Q: The target is the PEP-CTERM protein-sorting domain-containing protein from Methylibium.

Target sequence: MNLKSYLVAALAAVALHANAFVGNYTEGSFTYNSGKQFTVADVFNFQLSAPSTLQTTLEITKSSGILGLGLFDADDNRYLGGLLFGGSTGTTATQSFANLSSGNYYYGVLGGFFPKGSYSLQSAATAVPEPAALLLALMGAGGLAVAARRQRKSAQADR

Starting minibinder sequence: DDEDLTEEEKADNREFARNFNVDSWFAKLDLAWYLAKGASEEDAEELKNALINRLKYAPRDKLLALLEKAKSAGKEEREFMEEIIKAALARQ

Backbone model:
């Protein structure tokens, strides 16, 4: 068993420990509205079935505080970026995560409110075409055109 | 320190202390480090202050255990965690 992998997995499991919300989604598009709390430490597991861009928005929906979100690759716990902001009710922040491969991911959300507050999370995934598939389609069409021109050239050259 | 708190706040602090889990808070501080590293100085400082203000209500023996557990983190993470934990201890 890889010690690094076990240690990282143990940290993720401990992050889920103390009355944290844990979301499990089969896609990258979803919304979550929290209950009122002083301290936020929530995890949102999800999957991307295709290469995608994520648009991720947090909003403070009650009270005032500090709120942040980090995106992680769930297979190796690599940090992919995040956002951190403070404010009163209605304050929002949005982060875009581009060039994400298909795979497993999670958000970690951390924050605090005084007095008790709440937040919402909106995650929106937009799939992007794979360049290799598009290139193969174009090459296929071009190959047929070239073959047709060779056939006609050969016939003409015989006359 | 506690003289200005409402009864709701005092009850929340007692429940927080009763339910304090060292491993859970180590993971929270690890996430906080990632967030602070990528943030403006102002936002990172606000997050650190929020954590200090919460942790000062942790049982002292558990806060010392958390400080010891921070030694297992990488150098930059450890320094970040120790700063917060020591500040919380100093405010008790």
């Amino acid at each position: 068993m890889n010690l690094k992998s076990y240690l990282v997995a143990a940290l993720a499991a401990v992050a889920l420990h103390a009355n944290a919300f844990v979301g499990n989604y089969t896609e990258g598009s979803f919304t979550y509205n929290s209950g009122k709390q002083f301290t936020v430490a929530d995890v949102f597991n999800f999957q991307l079935s295709a290469p995608s861009t994520l648009q991720t928005t947090l909003e403070i929906t009650k009270s005032s505080g500090i709120l942040g979100l980090g995106l992680f690759d769930a297979d190796d716990n690599r940090y992919l970026g995040g956002l951190l902001f403070g404010g009163s009710t209605g304050t929002t922040a949005t982060q875009s995560f581009a060039n994400l491969s298909s795979g497993n991911y999670y958000y970690g959300v951390l924050g605090g409110f005084f007095p008790k507050g709440s937040y919402s999370l909106q995650s929106a995934a937009t799939a992007v075409p794979e360049p290799a598939a598009l290139l193969l389609a174009l090459m296929g069409a071009g190959g047929l055109a070239v073959a047709a021109r060779r056939q006609r050239k050969s016939a003409q050259a015989d006359r | 320190d506690d003289e200005d708190l409402t009864e709701e706040e005092k009850a929340d602090n007692r429940e927080f202390a009763r339910n304090f889990n060292v491993d859970s808070w180590f993971a929270k501080l690890d996430l906080a480090w990632y967030l602070a590293k990528g943030a403006s100085e102002e936002d990172a400082e606000e997050l650190k202050n929020a954590l200090i203000n919460r942790l000062k209500y942790a049982p002292r023996d558990k806060l010392l255990a958390l400080l010891e557990k921070a030694k297992s983190a990488g150098k930059e993470e450890r320094e970040f965690m120790e700063e917060i934990i020591k500040a919380a201890l100093a405010r008790q």

A: Every structure and effect on binding discussed here is computed, and none is measured.

Q: The first mutant is A32V. Binder A32, in helix 2, only grazes target L110. How does the mutation change binding?

A: It is predicted to erode binding severely, so the starting design remains the running best. The mutant cannot be placed reliably on the target. Perhaps this spot has little room for a branched side chain, and valine also suits a helix less well than alanine.

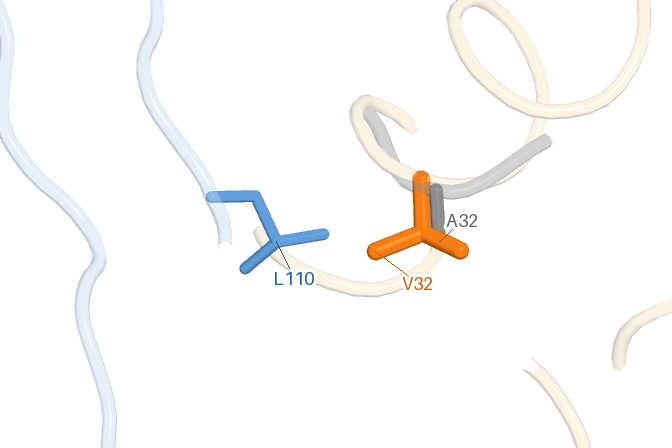
A32V laid onto the earlier pose, with the old side chain gray, the new one orange and target L110 blue. The close-ups each come from a single predicted structure, whose polar contacts are dashed; a bond that most other predictions lack is treated as absent in the text.

Q: Next come L31R and A32M. Binder L31 rests on target F72, G108 and L110, while A32 brushes L110. Does this mutant show enhanced affinity over the running best?

A: No, predicted affinity is greatly diminished, and no dependable binding arrangement emerges. Arginine would bring a charge onto a nonpolar patch, and methionine could crowd position 32. Either might be responsible.

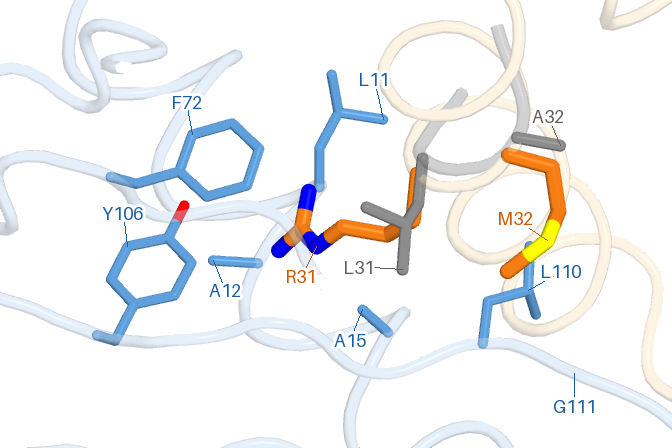
L31R and A32M laid onto the earlier pose, near target F72, Y106 and L110.

Q: Binder L35 lies against target G68, L69 and L110, and E46 in helix 3 meets target I66. How would L35Y with E46D change engagement?

A: Modelled engagement weakens sharply, leaving the new contacts uncertain. Tyrosine may be too bulky or polar for leucine's place on the target's strands, and the shorter aspartate may fail to reach I66.

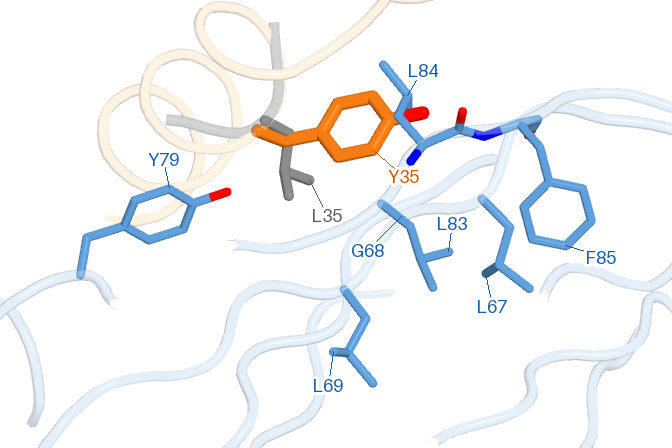
L35Y laid onto the earlier pose, among target G68, L69, Y79 and L84.

Q: L35E alone replaces the same leucine over target G68, L69 and L110. Does it make a better binder?

A: No, a far worse one is predicted, with no well-defined position on the target. The likely cost is pulling a carboxylate away from water onto a largely nonpolar surface.

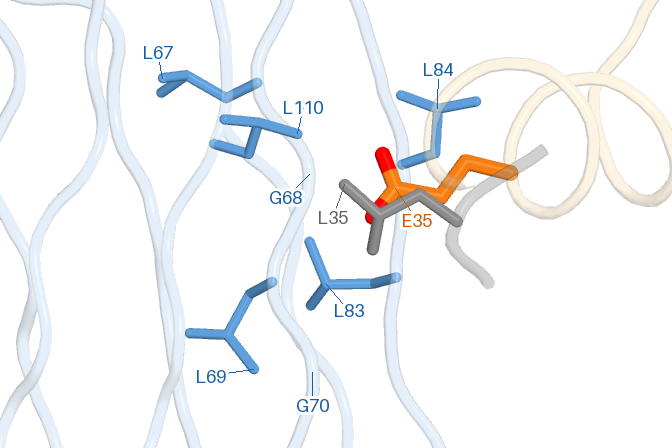
L35E with target G68, L69, L84 and L110.

Q: Binder Y34, also in helix 2, contacts target F72 and Y79. What does Y34K do to binding?

A: It boosts predicted binding and becomes the running best. K34 keeps the contact with Y79 but gives up F72, the binder shifts, and its L35 leaves target L110. Lysine can lay its carbon chain along an aromatic ring with the charge still in water, which may suit this spot, though the contacts alone don't explain the gain.

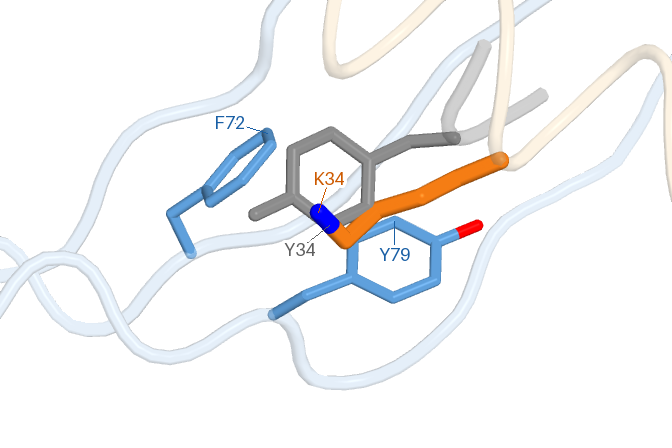
Y34K beside target F72 and Y79.

Q: Now take N21Y with K34R. Binder loop residue N21 just reaches target N19, and K34 leans on target Y79. Is affinity enhanced over the running best?

A: No, computed affinity is much diminished. The binder shifts, Y21 finds no lasting partner and R34 only skims Y79, although binder F20 picks up target A15. The looser hold on Y79 may matter, but the tyrosine could share the blame.

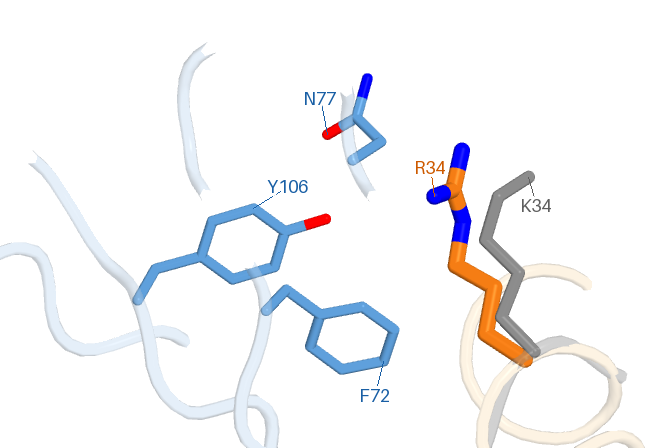
K34R with the old binder laid onto the new pose, near target F72, N77 and Y106.

Q: Binder A32 lightly touches target L110, and E46 sits against target I66. How would A32Q plus E46Q affect engagement?

A: Engagement is expected to weaken greatly, and no trustworthy complex results. Glutamine may overfill position 32, consistent with A32V, though a cost from E46Q cannot be excluded.

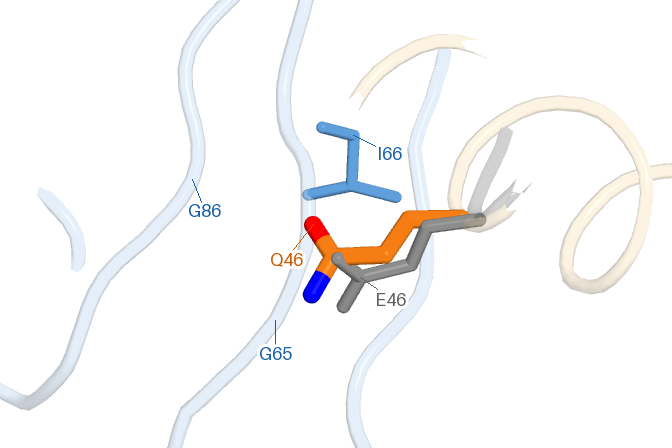
E46Q laid onto the earlier pose, near target G65, I66 and G86.

Q: Binder F16, in helix 1, has no consistent contact with the target. Does F16L make a better binder?

A: No, it is predicted to be about the same, and the mutation is not kept. The binder shifts and its D23 meets target Y6, but the new leucine has no stable partner either, which probably explains the indifference.

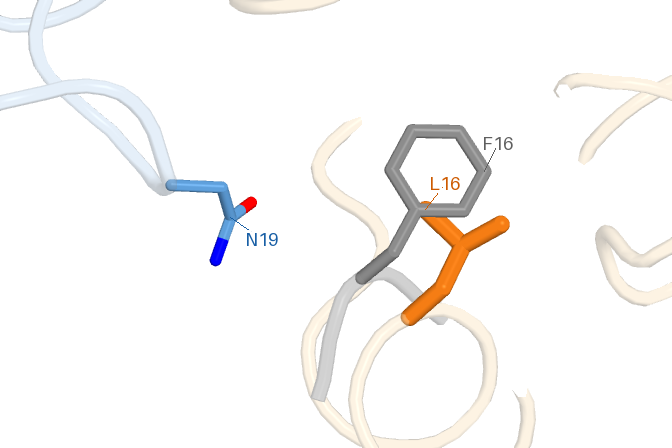
F16L shown with target N19.

Q: L31K replaces the binder leucine covering target F72, G108 and L110. How does binding change?

A: Predicted binding erodes badly, and the binder's placement becomes uncertain. This single mutation suggests that the patch tolerates a positive charge poorly, which also fits the mutant containing L31R.

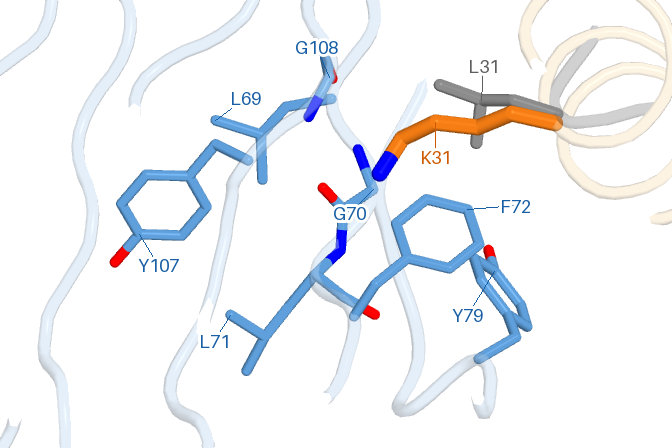
L31K laid onto the earlier pose, near target L69, F72, Y79 and G108.

Q: What about L31M with K34F, where binder L31 meets target F72, G108 and L110 and K34 meets target Y79? Is affinity enhanced?

A: No, it is diminished in the prediction. Both new side chains keep those partners, while binder L35 regains target L110 and loses target L84. That exchange might contribute, but this pair alone cannot show which mutation costs more.

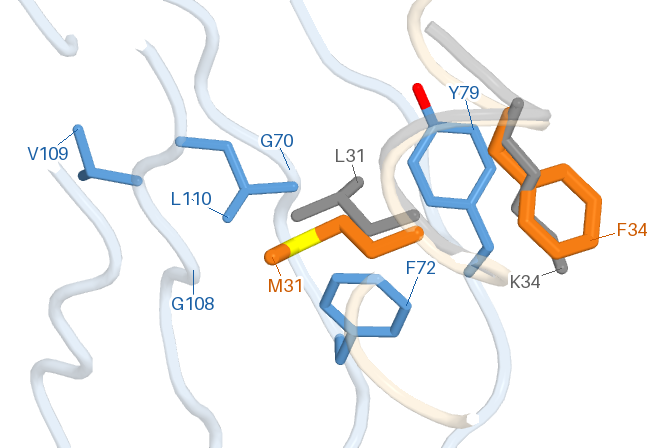
L31M and K34F with target F72, Y79, G108 and L110.

Q: How would L31M by itself, at the same contact with target F72, G108 and L110, change engagement?

A: Modelled engagement is essentially unchanged, so the running best still carries only Y34K. M31 keeps those contacts and adds target L69 and V109. A flexible nonpolar chain seems an adequate substitute for leucine, which points to K34F as the likely liability in the previous pair.

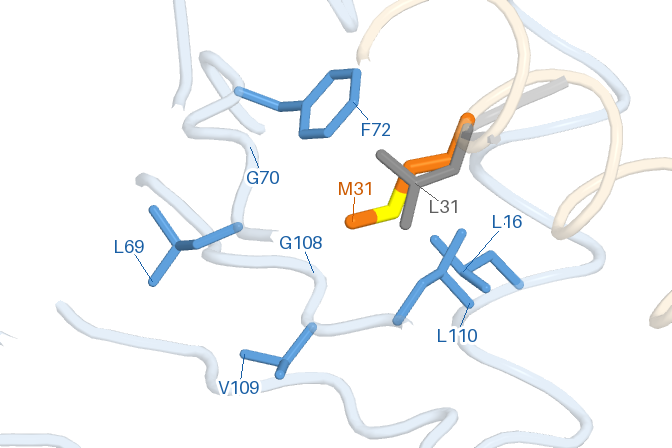
L31M with the old binder laid onto the new pose, among target L69, F72, V109 and L110.

Q: In the running best, binder L35 sits on target G68, G82 and L84. Does L35S make a better binder?

A: No, the prediction is a much worse one, without a reliable fit to the target. Glycines leave the target's backbone exposed, and serine is probably too short and polar to cover it as leucine does.

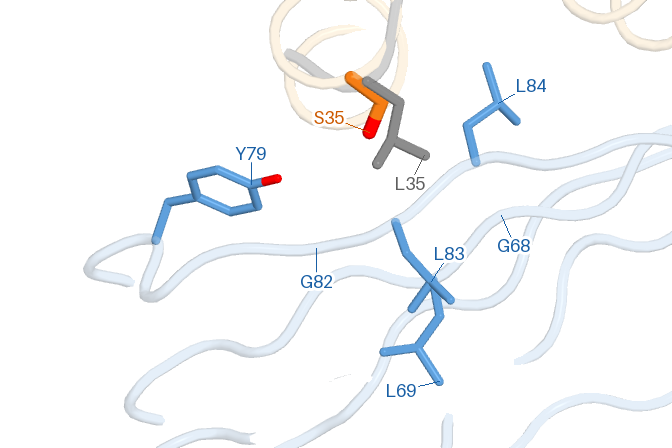
L35S laid onto the earlier pose, near target G68, G82 and L84.

Q: Binder E9, in helix 1, forms a salt bridge with target K116, and L35 covers target G68, G82 and L84. What do E9A and L35R together do to binding?

A: They erode computed binding heavily, and the new contacts cannot be assigned. Alanine cannot form the salt bridge, and arginine puts a charge where glutamate and serine fare poorly. Both changes plausibly hurt.

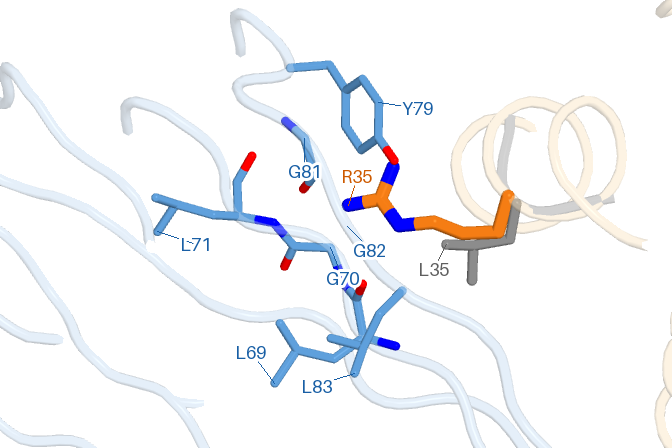
L35R laid onto the earlier pose, near target L69, Y79, G82 and L83.

Q: Next is A32V with K34V. Binder A32 grazes target L110, and K34 lies along target Y79. Is affinity enhanced over the running best?

A: No, expected affinity is far lower, with no clear docking arrangement. A32V alone is very costly in the starting design and may be enough to explain this, so little can be concluded about K34V.

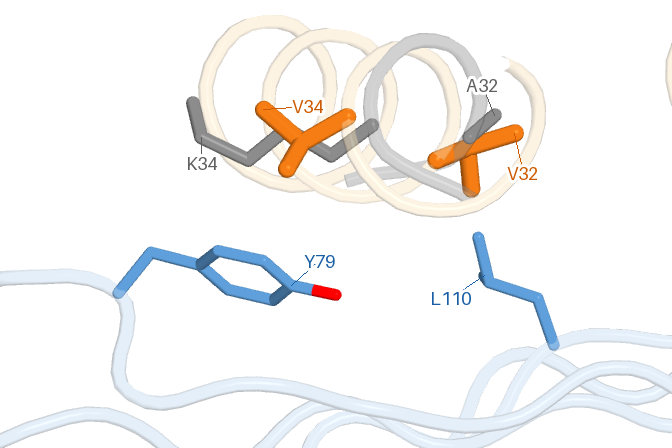
K34V and A32V laid onto the earlier pose, beside target Y79 and L110.

Q: Binder D12, in helix 1, has no persistent target contact in the running best, while L31 touches target F72, G108 and L110. How would D12P with L31Y change engagement?

A: Predicted engagement weakens drastically, and the geometry of the complex is left in doubt. Proline may disrupt helix 1, or tyrosine may bury an unpaired hydroxyl. The two effects cannot be separated here.

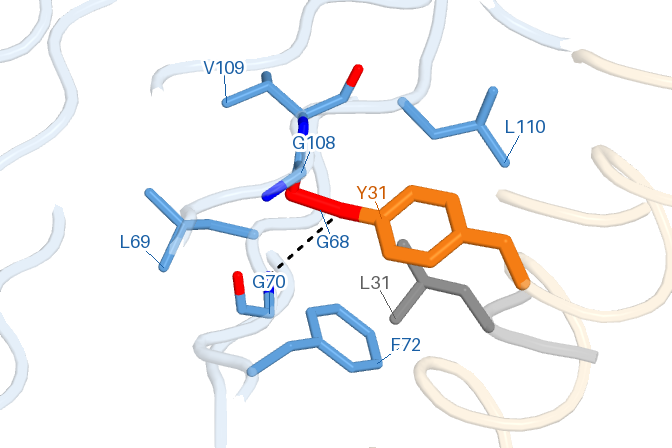
L31Y with target L69, F72, G108 and L110.

Q: Binder L31 has those same partners, and E46 lies against target I66. Does L31F with E46M make a better binder?

A: Yes, it is predicted to, and both join Y34K in the running best. F31 keeps target F72, G108 and L110 and adds L69, G70 and Y79, while M46 stays on I66. The binder shifts, so that its L51 gains target L110 as its K28 loses it. The flat ring may cover the glycine-rich strands more fully, and methionine may suit isoleucine better than glutamate does, but neither mutation can be credited alone.

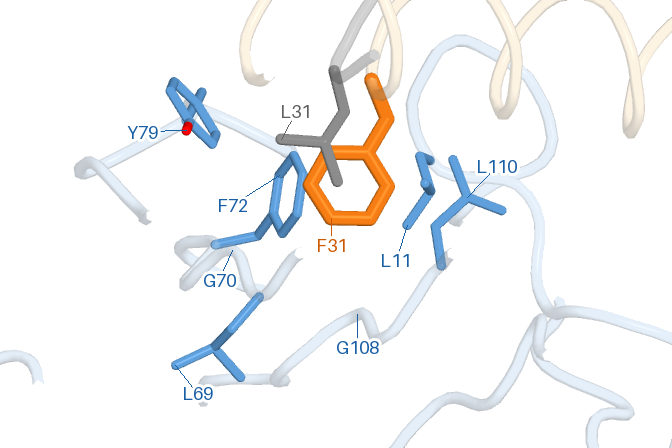
L31F among target L69, G70, F72, Y79, G108 and L110.

Q: Binder E9 contacts target F38 and forms its salt bridge with K116, and A50 in helix 3 touches target F114. How do E9D and A50V change binding?

A: They boost predicted binding, and both are carried forward. D9 retains F38 and the salt bridge, though it no longer nestles against K116. V50 keeps F114 and also reaches target I66, G111 and G112. Valine filling a gap is a plausible reason, although the shorter acid may contribute too.

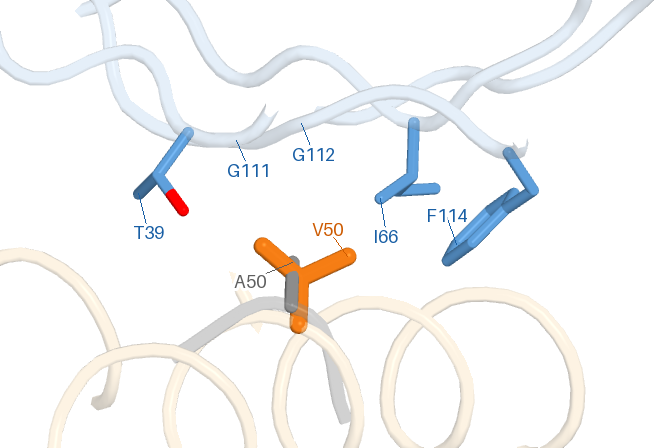
A50V with target I66, G111, G112 and F114.

Q: Consider F31L with R54F. Binder F31 spans target L69, G70, F72, Y79, G108 and L110, and R54 in helix 3 meets target T39. Is affinity enhanced?

A: No, modelled affinity is diminished, so neither is kept. L31 lacks the contacts with L69 and G70, while F54 touches target T39, V40 and A41. Binder L51 loses target L110, although binder A27, K28 and L35 gain target L16, L110 and G82, respectively. Losing the ring at 31 may outweigh those additions, but R54F could carry its own cost.

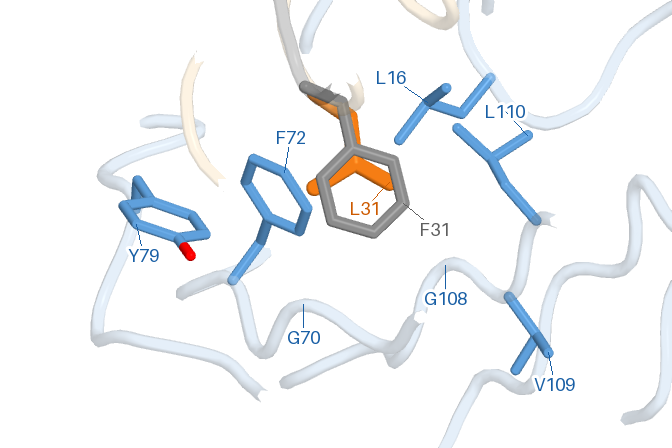
F31L with target G70, F72, Y79, G108 and L110.

Q: Which design is best overall?

A: The one carrying E9D, L31F, Y34K, E46M and A50V. It is predicted to bind far better than the starting design, with a confidently modelled interface.

Its sequence: DDEDLTEEDKADNREFARNFNVDSWFAKLDFAWKLAKGASEEDAEMLKNVLINRLKYAPRDKLLALLEKAKSAGKEEREFMEEIIKAALARQ

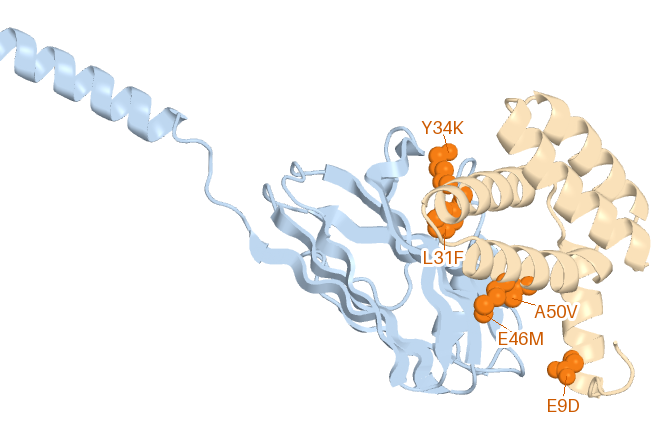
The whole final complex, with the target pale blue, the binder pale orange and side chains that differ from the start as orange spheres.

Q: What does this target want from a binder?

A: The predictions favor nonpolar side chains from helices 2 and 3 covering the target's strands. In helix 2, that means phenylalanine at 31 over target L69, G70, F72, Y79, G108 and L110, leucine at 35 against target G68 and L83, and a small alanine at 32. At 34, beside target Y79, lysine is favored over an aromatic ring.

In helix 3, the favored design sets M46 and V50 against target I66, with V50 extending to F114, while L47 and L51 cover target L84 and L110. In helix 1, an acid at 9 pairs with target K116. The support for D9, F31, M46 and V50 comes from paired mutations, so their individual shares are uncertain.

The predictions argue against a positive charge at 31, charged or small polar residues at 35, and valine at 32. Other larger residues at 32, tyrosine at 31 or 35 and proline in helix 1 are also suspect, though each appears only alongside another mutation.